# A nanobody against the Neisseria DUF4265 domain-containing protein

A tyrosine on one of the target's strands was the landmark of this site, offering a ring to pack against and a hydroxyl for hydrogen bonding. The target was a DUF4265 domain-containing protein from Neisseria, and the binder a 117-residue nanobody. All structures and binding effects here were computed, and would need experiments to confirm them.

Target sequence: MKSKLTVVYYDLESNIAEEILSGNIMPDGNFLIQEIPLFAPNLALNDIVAIEREDKMLFFDHLIKASGNTTINIVVLDHFPKDLLAAIEEHSGKIRKNGENYLSVNFPPKKYNSDLKGILNRYEEANILSYREACLGFS

Starting nanobody: QVQLAESGGGLVQPGGSLRLSCSASGGPTGRGLVGWYRQAPGKQRELVASINGYGDGGTNYADSVKGRFTISRDNVEKRVYLEMNNLKPEDTAVYYCNAAKRRTQYWGQGTQVTVSS

Predicted starting complex, target first:
């Protein structure tokens, strides 16, 4: 059953925030996340989570089964490097954009590795971008 | 009315350790989103550590405390802990436990941590 999940989290300014993620209610009553998280930490595409209902809304309760996917958040400070885009694609990364300068990238299990981290670190050290490992999957 | 209770604060020398505890009877510390904030005099309250869901997969830390502080949860006792190691004078603050379940937040009264020679 297609539905929306509300995730309550602490944002980078130390405030409570909410993110809404699309997905499906499973036959066992758990929720399959089918959207790359933009902001909520420690969640990834295809994670299975327990939910609580309130006021016709579904709220995240706790992780049931990790998909093994990795979520990387990127803030573009100067430009989005061409070789980073190529590396993301080579590593089967899937991008979800939020505006011009923010994106969240999903990597399947074992696809987020030291080569990709090296590229991200070089650009972060050069102040071209900033990044966060919001959810580390299986290596 | 639910009230969180913090404990474990005190006076400690630089390089020392403290363990803070947060609990509530009837409160949401067993599974929900729980965070430790601190507030130094004249500064805004800031989040230093958080835990969401079960286990260490749901933990986050401020850069200033990463590697020195560890948040954990006892789901049976419904307690959340903050282990603070290698304490520095700049860690001096009142530490507050926050719990958030759905759209409701709960706060404790705070516990003083003082790091001084």
């Amino acid at each position: 059953m297609k539905s929306k999940l509300t995730v309550v989290y602490y944002d980078l300014e130390s405030n409570i925030a909410e993110e809404i993620l699309s997905g499906n209610i499973m036959p066992d009553g758990n929720f399959l996340i089918q959207e790359i998280p933009l902001f909520a930490p420690n969640l990834a595409l295809n994670d299975i989570v327990a939910i609580e209902r309130e006021d016709k809304m579904l709220f995240f309760d706790h992780l049931i089964k990790a998909s093994g996917n990795t979520t990387i958040n990127i803030v573009v400070l100067d430009h989005f490097p061409k070789d980073l885009l190529a590396a993301i694609e080579e590593h089967s990364g899937k991008i979800r954009k939020n505006g011009e300068n923010y994106l969240s990238v999903n990597f399947p299990p074992k696809k987020y590795n030291s080569d990709l981290k090296g590229i991200l670190n070089r650009y972060e050290e050069a102040n071209i971008l900033s990044y966060r490992e919001a959810c580390l999957g299986f290596s | 009315q639910v009230q969180l209770a913090e404990s474990g604060g005190g006076l400690v020398q630089p390089g020392g350790s403290l363990r803070l505890s947060c609990s509530a009877s009837g409160g949401p510390t067993g599974r929900g989103l729980v965070g430790w904030y601190r507030q130094a005099p004249g500064k805004q309250r800031e989040l230093v550590a958080s835990i969401n869901g079960y286990g260490d997969g749901g933990t986050n830390y401020a850069d200033s405390v990463k590697g020195r502080f560890t948040i954990s949860r006892d789901n049976v006792e419904k307690r959340v802990y903050l282990e603070m190691n290698n304490l520095k004078p700049e860690d001096t603050a009142v530490y507050y436990c926050n719990a958030a379940k759905r759209r409701t937040q709960y706060w404790g009264q705070g516990t003083q941590v003082t790091v001084s020679s």

Numbering runs sequentially along each chain, without an antibody scheme. The tyrosine was target Y10, initially surrounded by binder L33, G35, Y37, L47, S50 and N98. CDR3 reached the target's acidic E18, E52 and E54, while CDR2 lay near target N42, F60 and H62. Each round made changes to the parent, meaning the best design up to that point.

## CDR1 and its partners along the target's strands

Round 1 made V34→D in CDR1, and the result was expected to be a far weaker binder. Valine had only grazed target Y10, and the variant had no reliable docked pose. This position usually faces a nanobody's core, so a buried charge may have disturbed the fold.

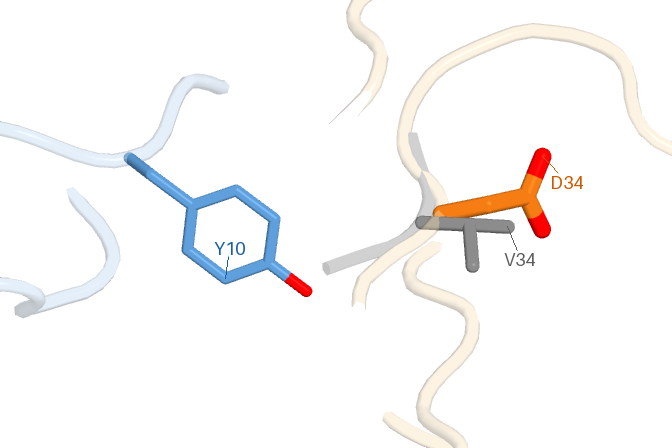
V34→D near target Y10, with the old side chain in gray, the new one in orange and target residues in blue. These views use one predicted model apiece and draw its polar contacts as dashes; the discussion ignores those that don't recur across predictions.

Round 2 paired L33→F in CDR1 with T59→L in CDR2, and much weaker binding was predicted. Leucine 33 had rested against target V8, Y9 and Y10, whereas threonine 59 only brushed target N42. No dependable pose emerged. A rigid ring may have fitted the leucine's space poorly, though either change could have been responsible.

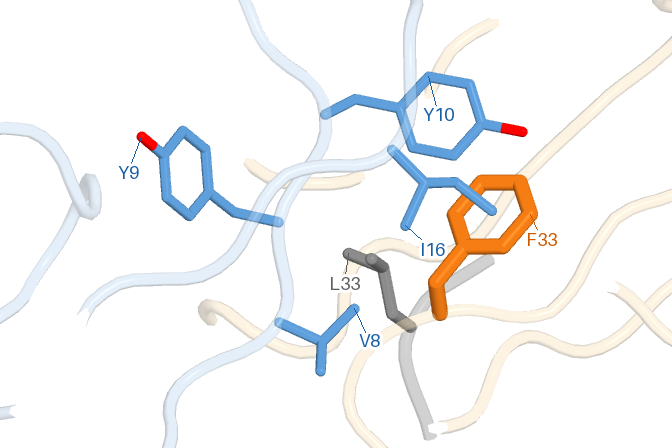
L33→F with target V8, Y9, Y10 and I16.

With L33→M and the CDR3 change R102→L, round 3 was also expected to give a far weaker binder. It replaced both the leucine on target V8 to Y10 and an arginine that formed salt bridges with target E52 and E54. The complex could not be modelled with confidence, and this round alone could not apportion the loss.

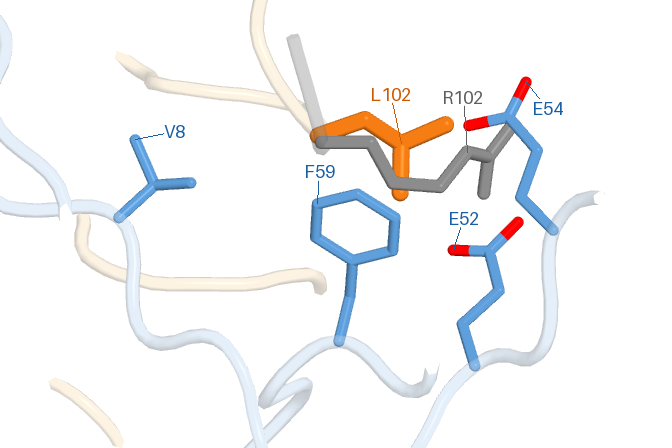
R102→L with target V8, E52, E54 and F59.

## CDR2 beside target H62 and L63

Round 4 combined Y54→G and G57→E, both in CDR2, and the variant was expected to be a stronger binder. The tyrosine had packed against target H62, which glycine hardly reached. Position 57 went from brushing target N42 to resting on target L63. Removing the ring may have let the loop settle more comfortably, but neither change was tested alone. Both entered the parent.

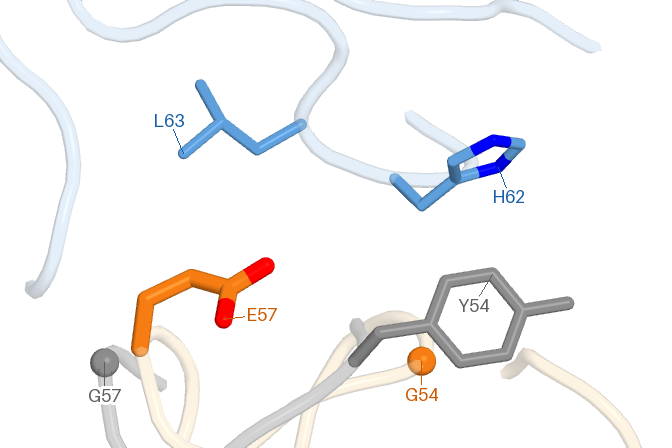
Y54→G and G57→E with target H62 and L63.

## Around target Y10, I16 and E18

L33→E and R103→T, in round 5, yielded what was expected to be a much weaker binder. Glutamate hydrogen-bonded to the backbone of target Y10 but gave up the leucine's packing on V8 and Y9. In CDR3, threonine lost the arginine's salt bridge to target E18 and its packing on M57. The nanobody shifted, gaining contacts near target E52 and E54 while binder G35 and Y37 lost their hold on Y10.

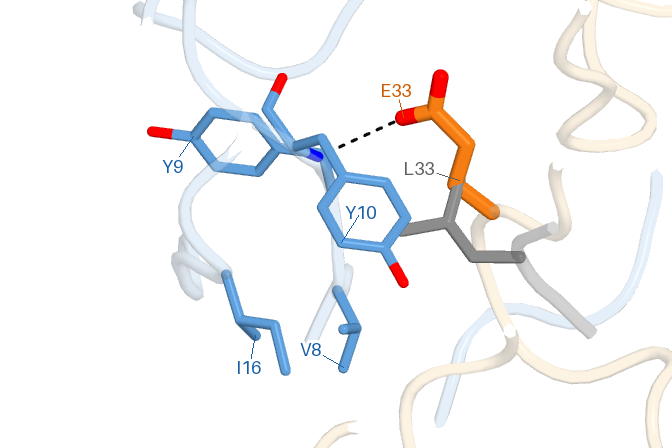
L33→E with target V8, Y9, Y10 and I16.

Round 6 tried R103→M and Q105→L in CDR3, and predicted binding fell steeply. The arginine had paired with target E18 and packed on M57, and the glutamine had lain against target I16. The variant had no convincing pose. Methionine kept a long chain without the charge, so the missing salt bridge was a plausible cause, though the leucine may have contributed.

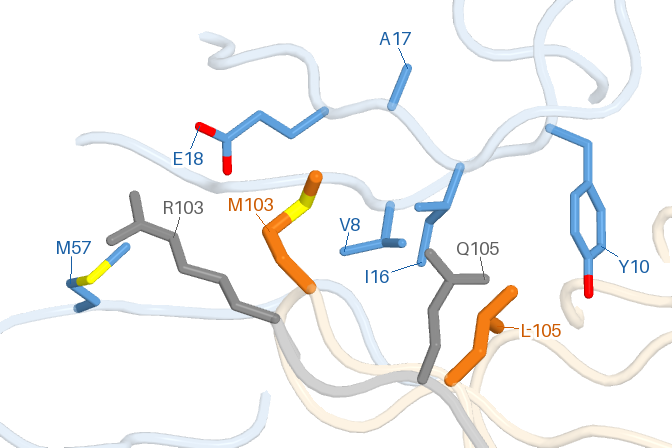
R103→M and Q105→L with target V8, Y10, I16, A17, E18 and M57.

In round 7, G35→R with T59→A was expected to make a far weaker binder. The backbone of glycine 35 had hydrogen-bonded to target Y10. Arginine packed against that residue instead, and alanine 59 lost the threonine's faint touch on target N42. The pose moved, giving CDR2 new backbone bonds but pulling binder Y37 off target Y10 and S14. The tyrosine probably needed the room that glycine left.

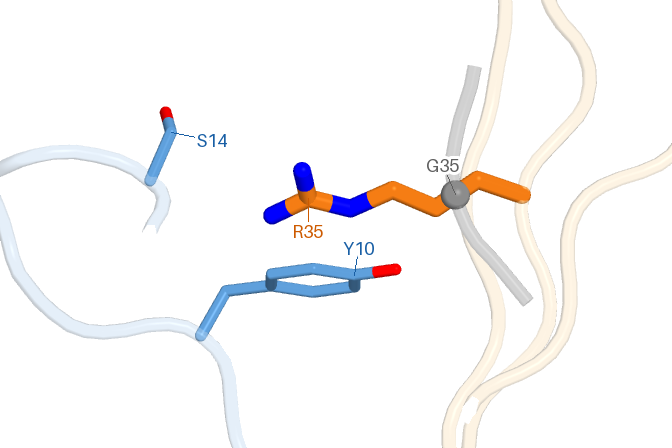
G35→R with target Y10 and S14.

The lone change in round 8 was N98→F in CDR3, and it gave a far weaker predicted binder. Asparagine had packed against target Y10 and hydrogen-bonded to it through both backbone and side chain. Phenylalanine left no trustworthy pose, presumably because its ring was too bulky and could not replace the amide's hydrogen bonding.

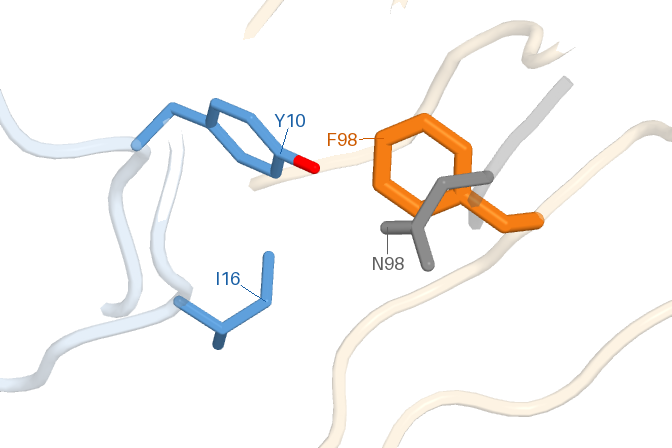
N98→F with target Y10 and I16.

## Target E52 and the loop at N42

Round 9 made K101→H in CDR3, and this design was expected to be a much stronger binder. The lysine's salt bridge with target E52 became a hydrogen bond, and binder R31 gained a salt bridge to that glutamate. In CDR2, binder N52 left target V8 and F60 for the backbone of P41, and binder E57 came off target L63. The shorter, less flexible histidine may have allowed better seating across the site. It was kept in the parent.

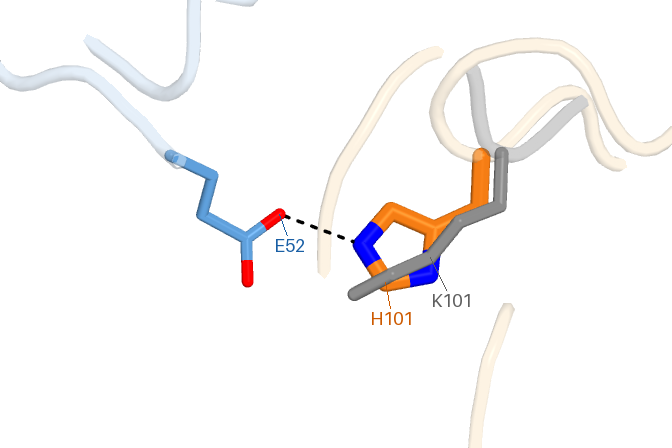
K101→H with target E52.

Far weaker binding was predicted for round 10's CDR2 pair, N52→E and G55→N. Glutamate bonded to target N42 in place of the asparagine's bond to the P41 backbone. Position 55 lost the glycine's backbone hydrogen bonds to N42 and merely skimmed target L63, while binder G53 lost its backbone bond to L63. The loop seemed to have lost its close backbone fit.

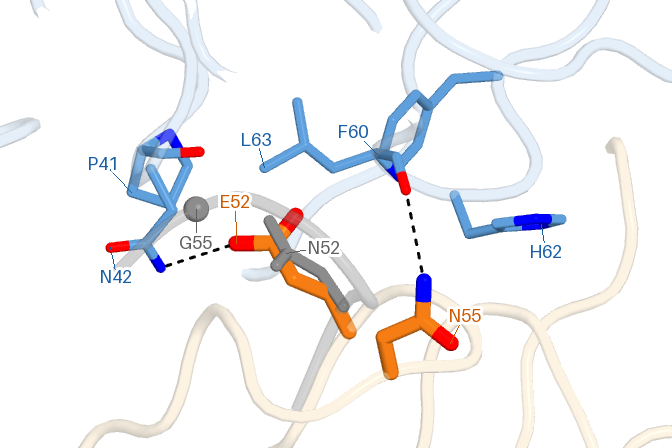
N52→E and G55→N with target P41, N42, F60, H62 and L63.

Round 11 introduced N52→Y and G54→R, and the expectation was again a much weaker binder. Tyrosine traded the bond to target P41 for bonds to the V8 and F60 backbones and packing on F60. Arginine lay against target H62, where glycine had made only glancing contacts nearby. However, binder G53 and G55 lost their backbone pairing with target L63 and N42, which the new side-chain contacts apparently could not repay.

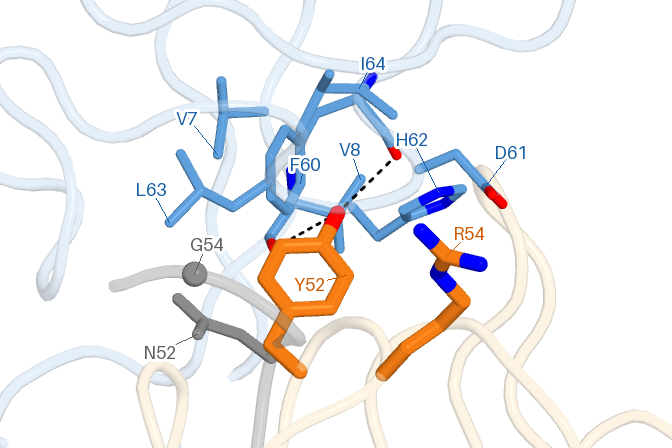
N52→Y and G54→R with target V8, F60, H62, L63 and neighbors.

R102→L returned on its own in round 12, and was expected to bind about as well as the parent. Leucine gave up the salt bridges to target E52 and E54 but packed against both residues and F59, while hydrogen bonds around target N42 reshuffled. Packing thus seemed sufficient here, which cast suspicion on L33→M in round 3, although that round had a different parent. The arginine stayed.

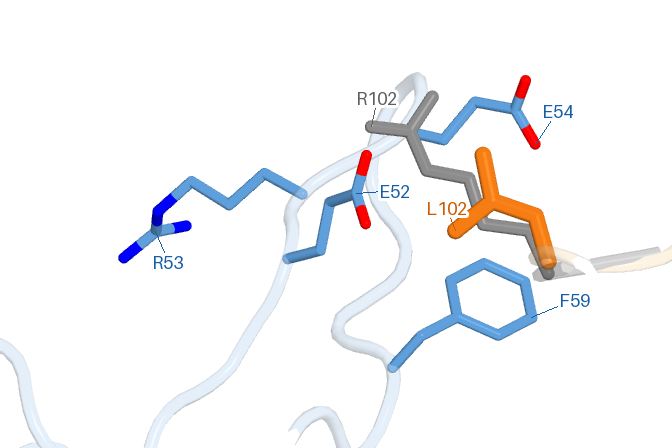
R102→L with target E52, R53, E54 and F59.

## Backbone contacts at target Y10 and L63

Round 13 put in G35→R and G53→R, producing a far weaker predicted binder. These glycines had made backbone hydrogen bonds to target Y10 and L63, respectively, and no credible pose survived their replacement. Crowding was a likely explanation at either site, and arginine 35 had already accompanied a displaced pose in round 7.

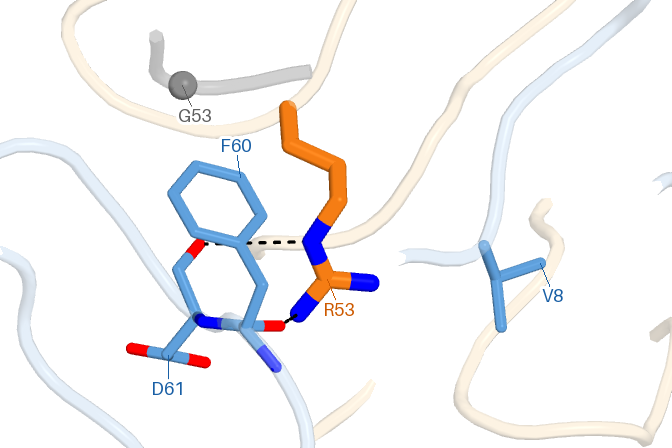
G53→R with target V8, F60 and D61.

G53→P and R102→K came together in round 14, whose variant was expected to be a much weaker binder. Proline, which has no backbone NH, packed on target F60 and lost the glycine's bond to L63. Binder G55 also let go of target N42. Lysine packed on target E52, E54 and F59 without salt bridges, much as the tolerated leucine had, making proline the likelier cause.

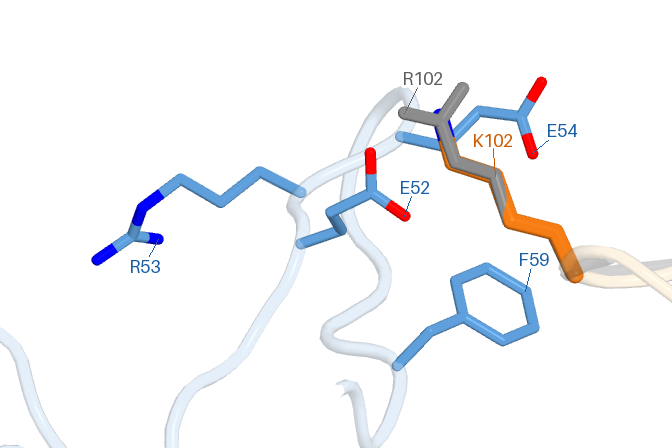
R102→K with target E52, R53, E54 and F59.

## CDR1 and CDR2, from target V8 to D61 and N42

Round 15 tested L33→W alone, and predicted binding dropped sharply. The leucine's packing on target V8, Y9 and Y10 gave way to a complex with no reliable pose. Tryptophan was probably too large. Since variants carrying phenylalanine, methionine or glutamate had also fared badly, leucine's particular branched, nonpolar shape may have mattered as well.

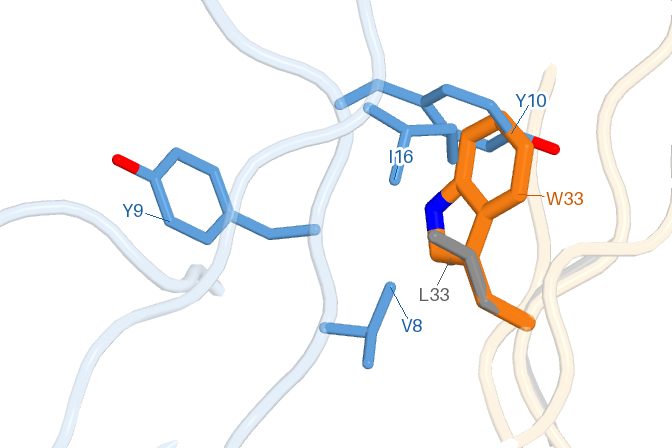
L33→W, laid onto the parent's pose, with target V8, Y9, Y10 and I16.

For round 16, R31→Y in CDR1 and E57→G in CDR2 gave a design expected to be a stronger binder. Arginine had formed salt bridges with target E52 and D61, whereas tyrosine packed against D61 and H62. Neither residue at position 57 had a lasting target contact, and binder N52 gained a hydrogen bond to target N42. The ring may have suited this surface, or the restored glycine may have eased the loop. Both changes were carried forward.

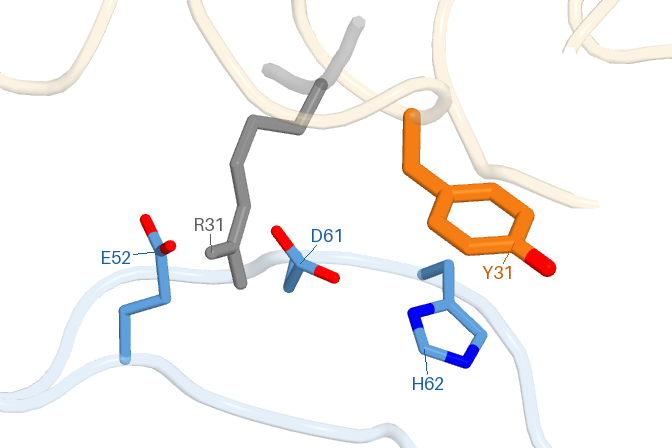
R31→Y with target E52, D61 and H62.

Round 17 made G55→S and T59→S in CDR2, and a far weaker binder was expected. Serine 55 kept the glycine's backbone pairing with target N42, and position 59 still only grazed that residue. Binder N52 lost its bond to N42, but the contacts did little to explain so large a drop.

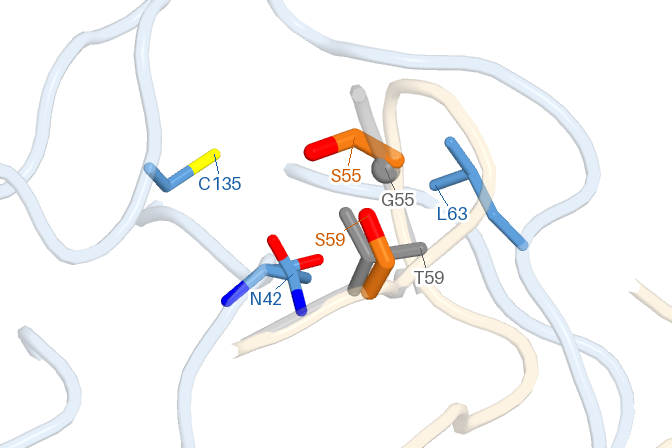
G55→S and T59→S with target N42, L63 and C135.

The design with G55→H and H101→G, from round 18, was expected to be a weaker binder. Histidine 55 retained the backbone pairing with target N42, hydrogen-bonded to D47 and added packing on L63, A66 and C135. Glycine 101 lost the histidine's bond to target E52. Binder T29 and G30 picked up that glutamate, but binder Y31 left target D61 and H62, and binder G35 lost its bond to Y10. The new packing apparently did not offset these losses, and the parent was retained.

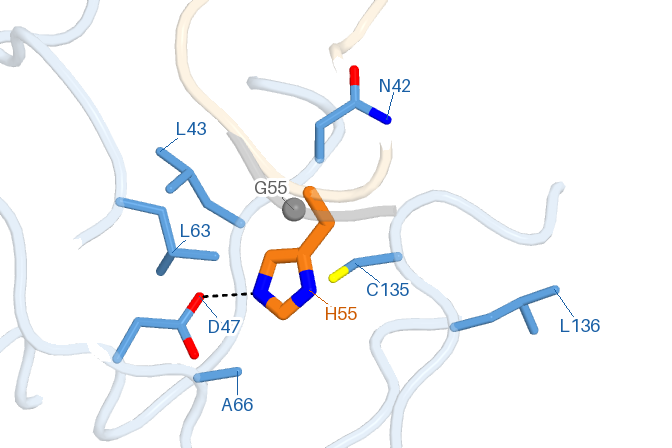
G55→H with target N42, D47, L63, A66, C135 and neighbors.

## The whole interface

The best design came from round 16 and differed from the start by R31→Y, Y54→G and K101→H, with position 57 back at glycine. It had a confidently modelled interface and was expected to be a far stronger binder than the starting nanobody.

Final nanobody: QVQLAESGGGLVQPGGSLRLSCSASGGPTGYGLVGWYRQAPGKQRELVASINGGGDGGTNYADSVKGRFTISRDNVEKRVYLEMNNLKPEDTAVYYCNAAHRRTQYWGQGTQVTVSS

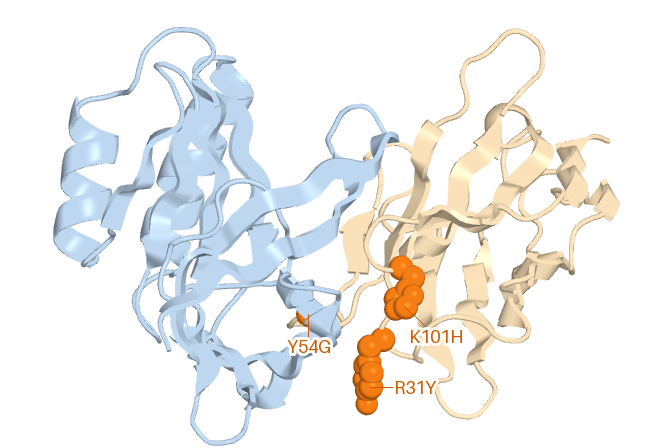
The final complex, with the target in pale blue, the binder in pale orange and side chains that differ from the start as orange spheres.

## What this target wanted from a binder

The predictions favored a close fit around target Y10: leucine at binder 33, glycine at 35 and a small hydrogen-bonding asparagine at 98, with valine retained at 34. Binder Y37, L47 and S50 completed that patch, and framework N60 met target P41 and N42, though none of these was varied.

In CDR3, they favored histidine at 101 facing target E52, the only gain traced to a single change. Position 102 accepted arginine or leucine over target E54 and F59. Arginine at 103 against target E18 and glutamine at 105 against I16 looked worth keeping, on evidence from paired changes only.

Elsewhere, paired changes pointed to tyrosine at binder 31 over target D61 and H62, and to a compact CDR2 with N52, glycines at 53 to 55 and T59, whose backbone could meet target N42 and L63. The things to avoid were bulk around Y10, charge at binder 34, and large or rigid residues in that glycine stretch. Added side-chain contacts did not improve predicted binding when the backbone hydrogen bonds were lost along the way.